A binder for this site on the flagellar protein FliL, from Pseudomonadota, faced a problem of mixed chemistry. Nonpolar side chains lay among acidic, basic and hydrogen-bonding groups across strands, a helix and loops, so covering the greasy patches risked burying polar atoms without partners. The starting design was a 64-residue minibinder.

Target sequence: MLCTSCDTGQDTHTMTTLRHPLSRLLLLLCCLLALPQAWSAEEEKPAAPQAFYVEFDDPLVVNFGKPGPHLKYIKATISFRVSSDQGAFLVKYHAAQIRNDLVLLFSRQTDEDMKTVEGREKLRQEALKTAQDVLNNEEGEAYITNLLMPSFIVQD

Starting binder sequence: MKYIYIIKRKGYYYIYLYDEDKKEGNYAHWGYKDYDELMLDVKYLVKRLKRYYPKVKVIEINED

Folding the sequences together gives this model.
């Protein structure tokens, strides 16, 4: 019986449950909670939400709506919030694909939708999904957590 | 001068950007729930817009 060997001795000092190797591993993990302040890399970074931002260098300028006597266009600057440095690199690496897909998305917009705040916000959400889909398809993860339009102009 | 309006409406936060010189604005984002997440993006927008505007001002509006 396990209990008879534990009536006196070290294991009364421990609530351990020790299977020697596992017990030492668990104790080391507990010590890490007490000492990790010496390792600056891990503690300093997780304290606040982290965000990385990538911006397309040039605005998108895209004609939309039905052909007519005057040109209608959307001019938008696009900024991506990404979850990591890896995501930031991958957005830049796939930028041409993302840009092309966004151009197609913007070109499909209607005059009616672009006149409303709701239509413009729907476009922003679809643009986010479009960019996420590119990275999901190419890299297996979306990385992109948000898309912002610091400048968004509709000219008709 | 460029304004960043943080608008609180019915438990959500919105970012509206307004260019005073052009008298034009746009929503940069619709419907944050988490204020800390909003402020990450606002901080980025302040830094970005200061590249193009000598003054950028953040204004919080509570419409509730």
């Amino acid at each position: 019986m396990l209990c008879t060997s534990c009536d006196t001795g070290q294991d009364t000092h421990t609530m351990t449950t020790l299977r020697h190797p596992l017990s030492r591993l668990l104790l080391l993990l507990c010590c890490l909670l007490a000492l990790p302040q010496a390792w600056s890399a891990e503690e300093e970074k997780p304290a606040a939400p982290q965000a990385f931002y990538v911006e397309f260098d040039d605005p998108l300028v895209v004609n939309f709506g039905k052909p007519g006597p005057h040109l209608k266009y959307i001019k938008a600057t696009i900024s991506f919030r990404v979850s990591s440095d890896q995501g930031a690199f991958l957005v830049k690496y796939h930028a041409a694909q993302i840009r092309n897909d966004l151009v197609l998305l913007f070109s499909r917009q209607t005059d009616e939708d672009m006149k409303t705040v709701e239509g413009r916000e729907k476009l922003r959400q679809e643009a986010l999904k479009t960019a996420q889909d590119v990275l999901n398809n190419e890299e297996g993860e979306a990385y992109i957590t948000n898309l912002l339009m610091p400048s968004f102009i509709v000219q008709d | 001068m460029k304004y960043i309006y943080i608008i609180k409406r019915k438990g959500y936060y919105y970012i509206y950007l307004y260019d005073e010189d052009k008298k034009e604005g746009n929503y940069a984002h619709w419907g944050y729930k988490d204020y800390d997440e909003l402020m990450l993006d606002v901080k980025y927008l302040v830094k970005r817009l200061k590249r193009y505007y000598p003054k950028v001002k953040v204004i919080e509006i509570n419409e509730d």

All structures and binding outcomes here came from computation, and none was measured. Each variant was built on and compared with the current lead, initially the starting design. Substitutions always refer to the binder.

## Variant 1: p.Asp41Ile + p.Arg48Leu

In the binder's helix, Asp41 formed a salt bridge with target Arg81, hydrogen-bonded to target Tyr53 and Asn146, and lay against target Leu148. Arg48 paired with target Glu55 and touched target Pro150. Replacing both was predicted to be very harmful, and the variant was dropped. No reliable binding pose emerged. Neither aliphatic replacement could supply the polar interactions, although their individual effects were not separated.

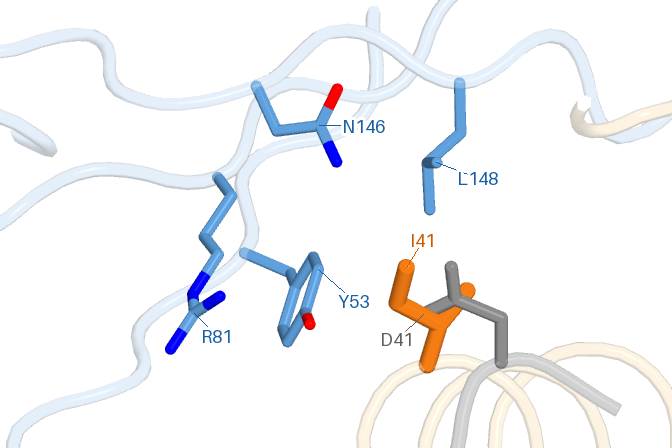
The p.Asp41Ile substitution near target Tyr53, Arg81, Asn146 and Leu148, with the old side chain gray, the new one orange and target residues blue. These views use one predicted model apiece and draw its polar contacts as dashes; the text counts only contacts that most of the models share.

## Variant 2: p.Tyr5Phe

Tyr5, in the binder's first strand, had no persistent contact with FliL. Removing its hydroxyl was predicted to be harmless but brought no gain, so tyrosine stayed. Phe5 likewise remained clear of the target, which probably explained the indifference.

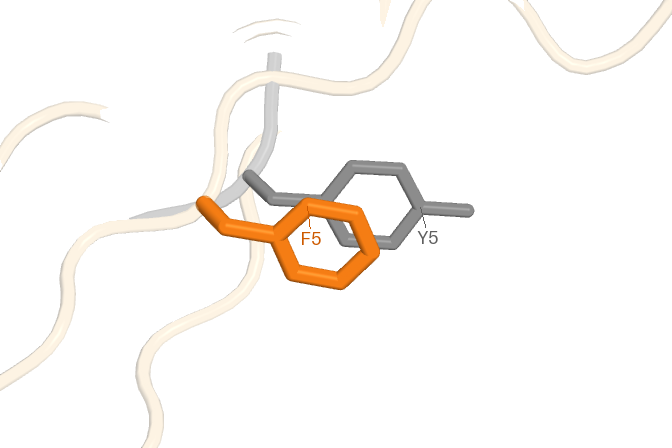
The p.Tyr5Phe substitution, with no target residue close enough to draw.

## Variant 3: p.Tyr44Ile

The helical Tyr44 rested on target Tyr53 and Ser79 and hydrogen-bonded to the serine. Isoleucine was predicted to be very harmful and was rejected. The model no longer placed the binder with confidence. A short, branched side chain presumably could not cover the target's strands as a flat aromatic ring did.

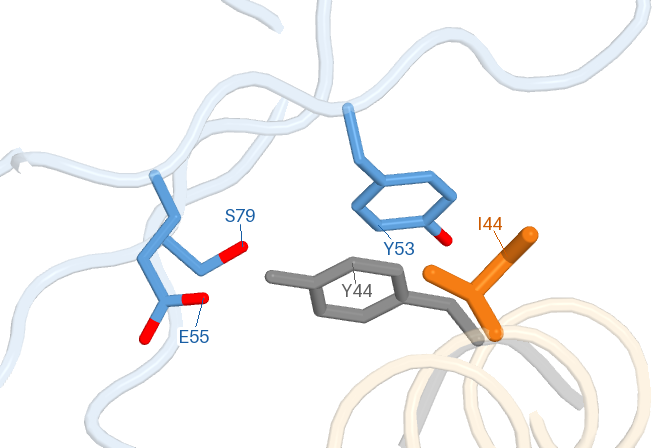
The p.Tyr44Ile substitution near target Tyr53, Glu55 and Ser79.

## Variant 4: p.Arg9Glu + p.Leu49Phe + p.Glu63Leu

Arg9 in the first strand, Leu49 in the helix and Glu63 in the terminal loop all lacked steady target contacts. Together the substitutions were predicted to be helpful, and this variant became the current lead. Phe49 reached target Pro150, while Glu9 and Leu63 stayed out of contact and binder Arg51 lost its salt bridge to target Glu55. Aromatic rings pack well against proline, which offered a plausible explanation, but Phe49 was not tested alone.

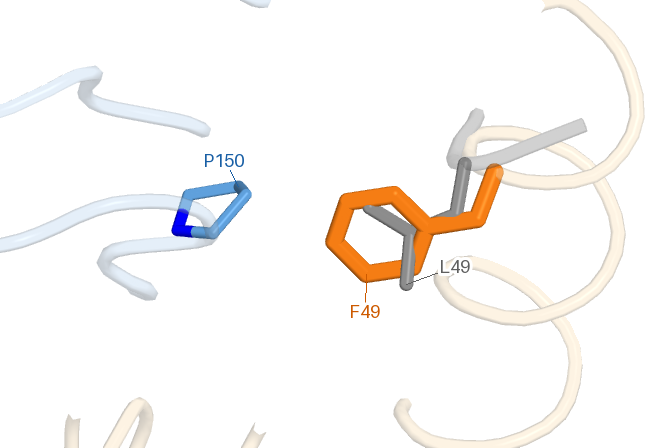
The p.Leu49Phe substitution beside target Pro150.

## Variant 5: p.His29Tyr + p.Tyr44Trp + p.Phe49Trp

His29, in the third strand, hydrogen-bonded to target Arg124 and Asn146 and touched target Arg124 and Leu148. Tyr44 covered target Tyr53, Ser79 and Leu148, with hydrogen bonds to target Glu55 and Ser79, and Phe49 met target Pro150. Enlarging all three rings was predicted to be harmful, and none was kept.

Tyr29 lay instead against target Val117 and Glu121, with a backbone hydrogen bond to target Arg124. Trp44 added packing on target Pro150 but lacked the tyrosine's hydrogen bonds, and Trp49 only grazed that proline. The larger rings may have fitted less well, though no single one could be blamed.

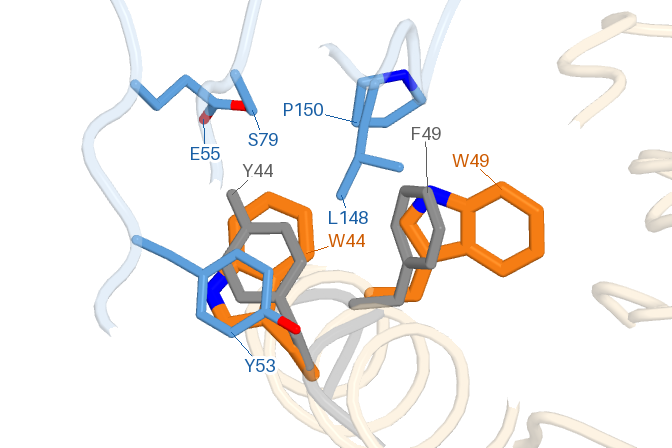
The p.Tyr44Trp and p.Phe49Trp substitutions with target Tyr53, Glu55, Ser79, Leu148 and Pro150.

## Variant 6: p.Leu17Phe

From the second strand, Leu17 leaned on target Pro150. Phenylalanine was predicted to be harmless, without improving on the current lead, and was not adopted. It kept the proline contact, but the pose shifted and binder Asn26 lost its packing on target Ser151 and Phe152. Either large nonpolar side chain apparently sufficed.

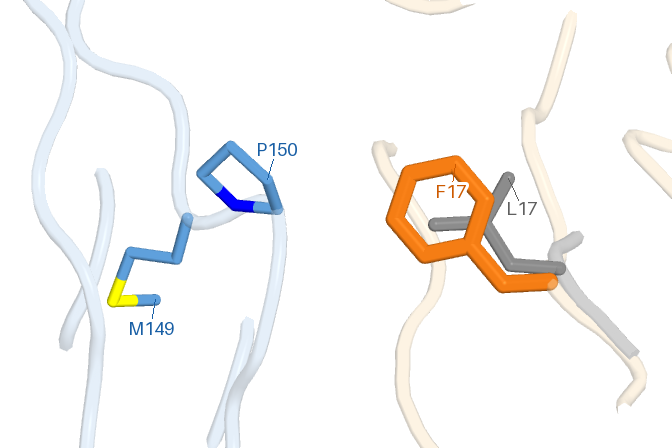
The p.Leu17Phe substitution near target Met149 and Pro150, with the old binder laid onto the new pose.

## Variant 7: p.Ala28Leu + p.Glu37Tyr

Ala28, in the third strand, shared a main-chain hydrogen bond with target Met149, and the helical Glu37 formed a salt bridge with target Arg81. The pair was predicted to be harmful and was discarded.

In a shifted pose, Leu28 merely brushed target Arg124, Met149 and Pro150, and binder Asn26 left target Ser151 and Phe152. Tyr37 touched target Pro49 and made a backbone hydrogen bond to target Arg81. Losing the charge pair, the main-chain bond or both may have outweighed these new contacts.

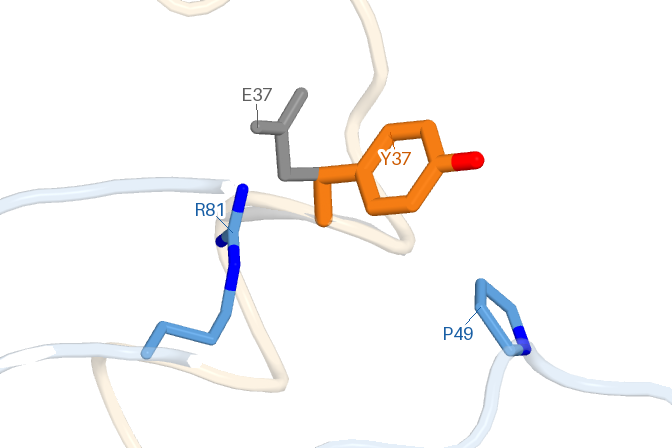
The p.Glu37Tyr substitution near target Pro49 and Arg81, with the old binder laid onto the new pose.

## Variant 8: p.Arg48Tyr

Arg48 lay against target Glu55 and Pro150 and formed a salt bridge with the glutamate. Tyrosine was predicted to be helpful and entered the current lead. Its ring packed on both residues. Binder Arg51 regained its salt bridge to target Glu55 and binder Tyr44 gained packing there, while binder Asn26 lost contact with target Ser151. The ring probably suited this surface better, with Arg51 taking over the charge pairing.

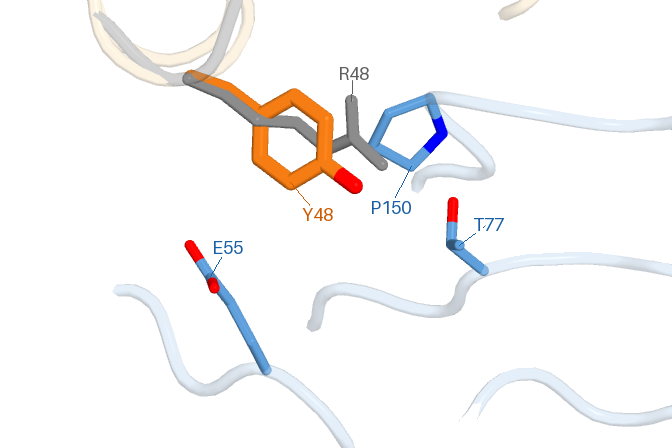
The p.Arg48Tyr substitution near target Glu55, Thr77 and Pro150, with the old binder laid onto the new pose.

## Variant 9: p.Ala28Tyr + p.Tyr44Phe

Ala28 now only skimmed target Arg124 and Met149. Tyr44 packed against target Tyr53, Glu55, Ser79 and Leu148, hydrogen-bonding to the glutamate and serine. The combination was predicted to be harmless, and the current lead was unchanged. Tyr28 made glancing contact with target Glu121 and Arg124, while Phe44 preserved the packing without the hydrogen bonds. Unless Tyr28 masked a loss, the ring at position 44 mattered more than its hydroxyl.

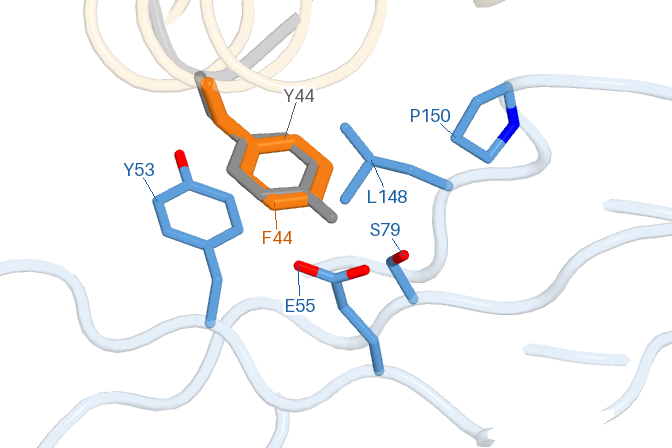
The p.Tyr44Phe substitution with target Tyr53, Glu55, Ser79, Leu148 and Pro150.

## Variant 10: p.Tyr48Lys

Tyr48 rested on target Glu55 and Pro150. A lysine there was predicted to be harmful, so tyrosine remained. Lys48 formed a salt bridge with the glutamate and still touched the proline. Binder Asn26 gained a hydrogen bond to the backbone of target Met149, but binder Tyr44 lost target Leu148. As with arginine, a flexible cation seemed a poorer match than a broad ring.

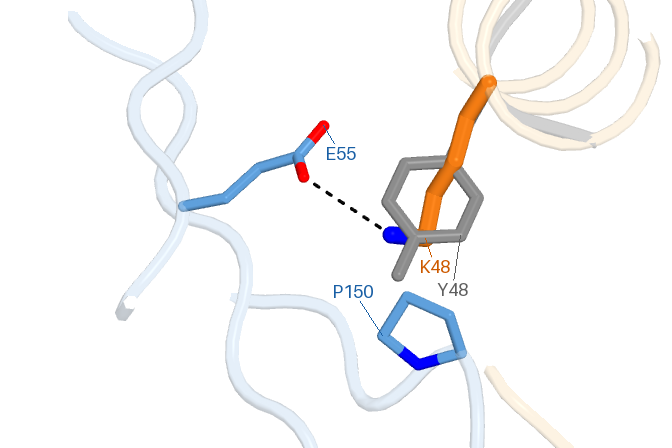
The p.Tyr48Lys substitution near target Glu55 and Pro150, with the old binder laid onto the new pose.

## Variant 11: p.Tyr27Gly + p.Trp30Tyr

Tyr27, in the third strand, touched target Val117. Trp30, in the following loop, packed on target Val117 and Glu121 and made a backbone hydrogen bond to the latter. The two substitutions were predicted to be helpful, and both passed into the current lead.

Gly27 had no lasting contact. Tyr30 kept the tryptophan's interactions and added a backbone hydrogen bond to target Arg124, while binder His29 gained packing on target Met149. Reduced bulk may have let this segment settle against the target's helix, but the credit could not be divided.

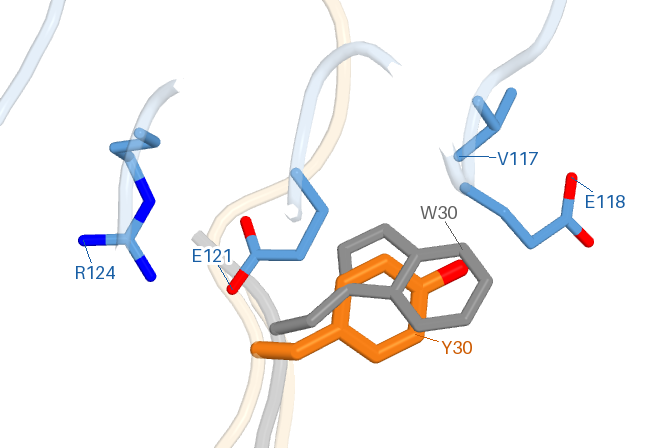
The p.Trp30Tyr substitution with target Val117, Glu118, Glu121 and Arg124.

## Variant 12: p.His29Asp

His29 packed against target Arg124, Leu148 and Met149 and hydrogen-bonded to the methionine's backbone. Aspartate was predicted to be harmful and was not retained. The pose moved, leaving Asp29 with only a backbone hydrogen bond to target Arg124, while binder Tyr30 lost its own bond to that residue. Despite the nearby arginine, the position appeared to need histidine's shape and hydrogen bonding more than a negative charge.

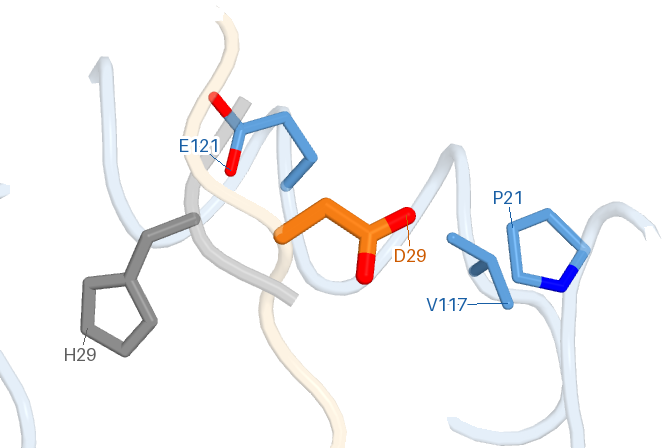
The p.His29Asp substitution near target Pro21, Val117 and Glu121, with the old binder laid onto the new pose.

## Variant 13: p.Glu37His + p.Asp41Ser + p.Tyr48Ile

Glu37 and Asp41 both paired with target Arg81, and Asp41 also engaged target Tyr53, Asn146 and Leu148. Tyr48 covered target Glu55 and Pro150. This set was predicted to be very harmful and was abandoned. It yielded no dependable complex. Removing both acidic partners of the arginine was a likely cause, although losing the ring at position 48 could also have contributed.

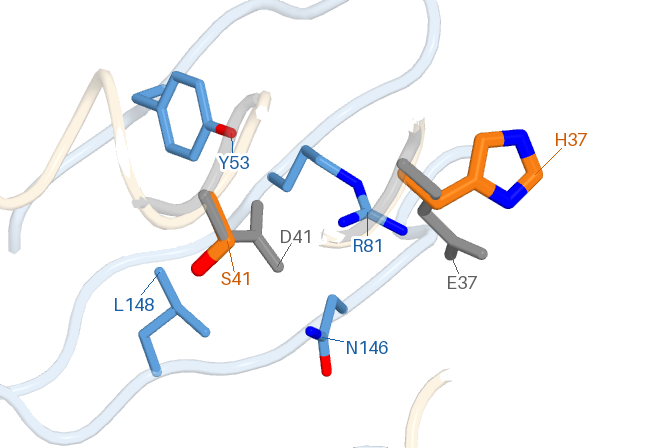
The p.Asp41Ser and p.Glu37His substitutions near target Tyr53, Arg81, Asn146 and Leu148, with the variant laid onto the earlier design's pose.

## Variant 14: p.Leu45Val + p.Tyr48Met

The helical Leu45 contacted target Leu148 and Pro150, beside Tyr48 on target Glu55 and Pro150. Changing both was predicted to be very harmful, and the current lead stood.

Met48 kept the tyrosine's partners, but Val45 made no steady contact. As the pose shifted, binder His29 traded target Arg124 and Leu148 for target Val117, and binder Asn26 lost target Phe152. Valine was probably too short for the nonpolar patch, though methionine may have shared the blame.

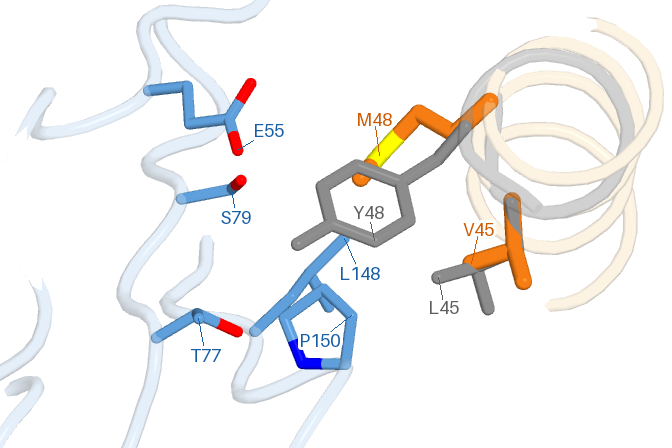
The p.Tyr48Met and p.Leu45Val substitutions with target Glu55, Thr77, Ser79, Leu148 and Pro150.

## Variant 15: p.Leu17Gln + p.Asp41Asn

Leu17 touched target Pro150, and Asp41 sat among target Tyr53, Arg81, Asn146 and Leu148. Introducing the two amides was predicted to be very harmful, so neither was carried forward. The binder's placement became uncertain. Asparagine resembles aspartate in shape but cannot form a salt bridge, which suggested a need for the charge. However, glutamine also made a nonpolar contact position polar.

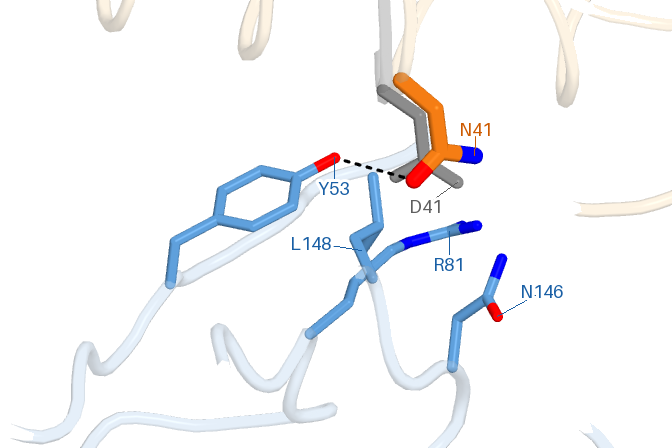
The p.Asp41Asn substitution near target Tyr53, Arg81, Asn146 and Leu148.

## Variant 16: p.Leu45Ile + p.Phe49Leu + p.Arg51Gln

Along the helix, Leu45 met target Leu148 and Pro150, Phe49 met the same proline, and Arg51 paired with target Glu55. The triple substitution was predicted to be harmful and was set aside. Ile45 scarcely reached the leucine, Leu49 only grazed the proline, and Gln51 had no stable contact. Binder Tyr44 also lost its packing and hydrogen bond with target Glu55. Looser packing and the missing salt bridge could each have contributed.

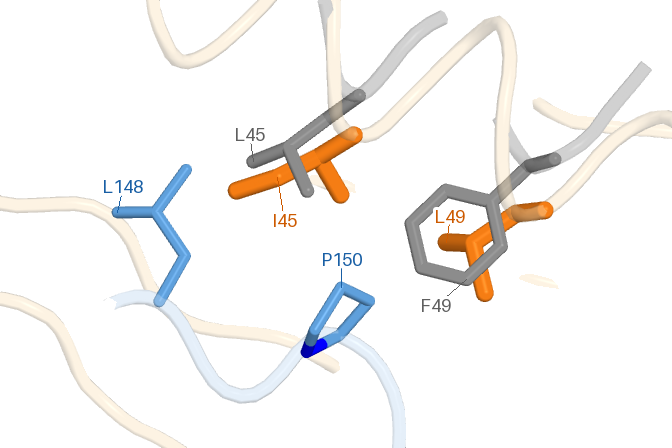
The p.Leu45Ile and p.Phe49Leu substitutions beside target Leu148 and Pro150.

## Variant 17: p.Tyr5Phe

Tyr5 still had no steady target contact in the current lead. On this background, too, phenylalanine was predicted to be harmless, with no benefit, and was not kept. Phe5 stayed off the interface, so the hydroxyl again seemed unimportant.

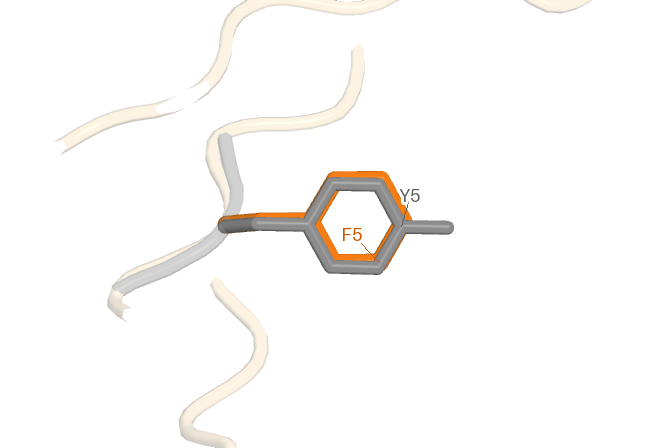
The p.Tyr5Phe substitution, with no target residue near enough to be shown.

## Variant 18: p.Leu17Val + p.Tyr30Phe

Leu17 rested on target Pro150. Tyr30 packed against target Val117 and Glu121, with backbone hydrogen bonds to target Glu121 and Arg124. Trimming both side chains was predicted to be harmful, and the variant was rejected.

Val17 fell short of the proline. Phe30 moved onto target Arg124, Leu148 and Met149 without those hydrogen bonds, and binder His29 lost its packing on that methionine. A wholly nonpolar ring may have competed with His29, but its effect was not isolated from the valine's.

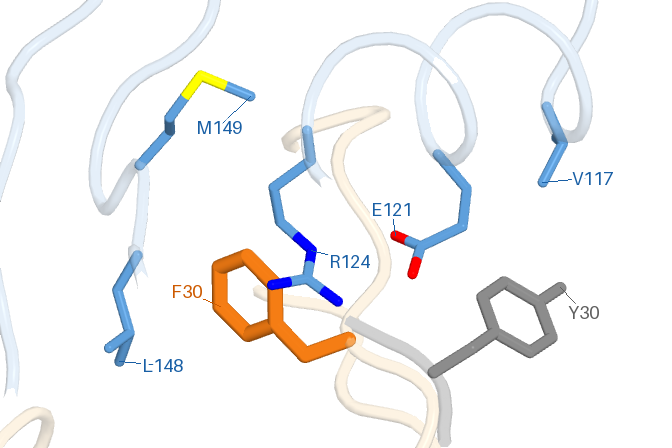
The p.Tyr30Phe substitution with target Val117, Glu121, Arg124, Leu148 and Met149.

## Final design

The best design was variant 11, carrying p.Arg9Glu + p.Tyr27Gly + p.Trp30Tyr + p.Arg48Tyr + p.Leu49Phe + p.Glu63Leu. It was predicted to bind far better than the starting design, with a confidently modelled interface.

Final binder sequence: MKYIYIIKEKGYYYIYLYDEDKKEGNGAHYGYKDYDELMLDVKYLVKYFKRYYPKVKVIEINLD

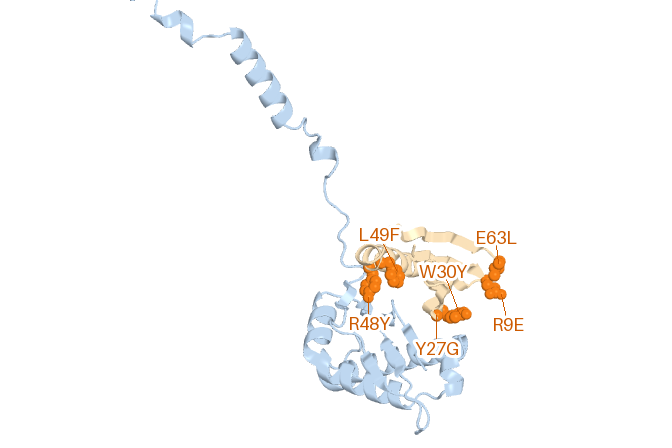
The final complex, with the target pale blue, the binder pale orange and side chains that differ from the start shown as orange spheres.

## What the target favored

The predictions favored a binder helix with acidic Glu37 and Asp41 facing target Arg81, a tyrosine or phenylalanine ring at position 44 over target Tyr53 and Ser79, and Arg51 opposite target Glu55. Around target Pro150, they favored large nonpolar or aromatic side chains at binder positions 17, 45, 48 and 49: leucine or phenylalanine, leucine, tyrosine and phenylalanine, respectively. Beyond the helix, they favored binder His29 against target Arg124, Leu148 and Met149, and binder Tyr30, introduced with Gly27, against target Val117 and Glu121.

The clearest substitutions to avoid, each tested alone, were isoleucine at binder position 44, aspartate at 29 and lysine in place of Tyr48. The predictions also disfavored removing the charge at 41, which always accompanied loss of a reliable pose, and placing β-branched residues at 17 or 45, although these changes were tested only in combination.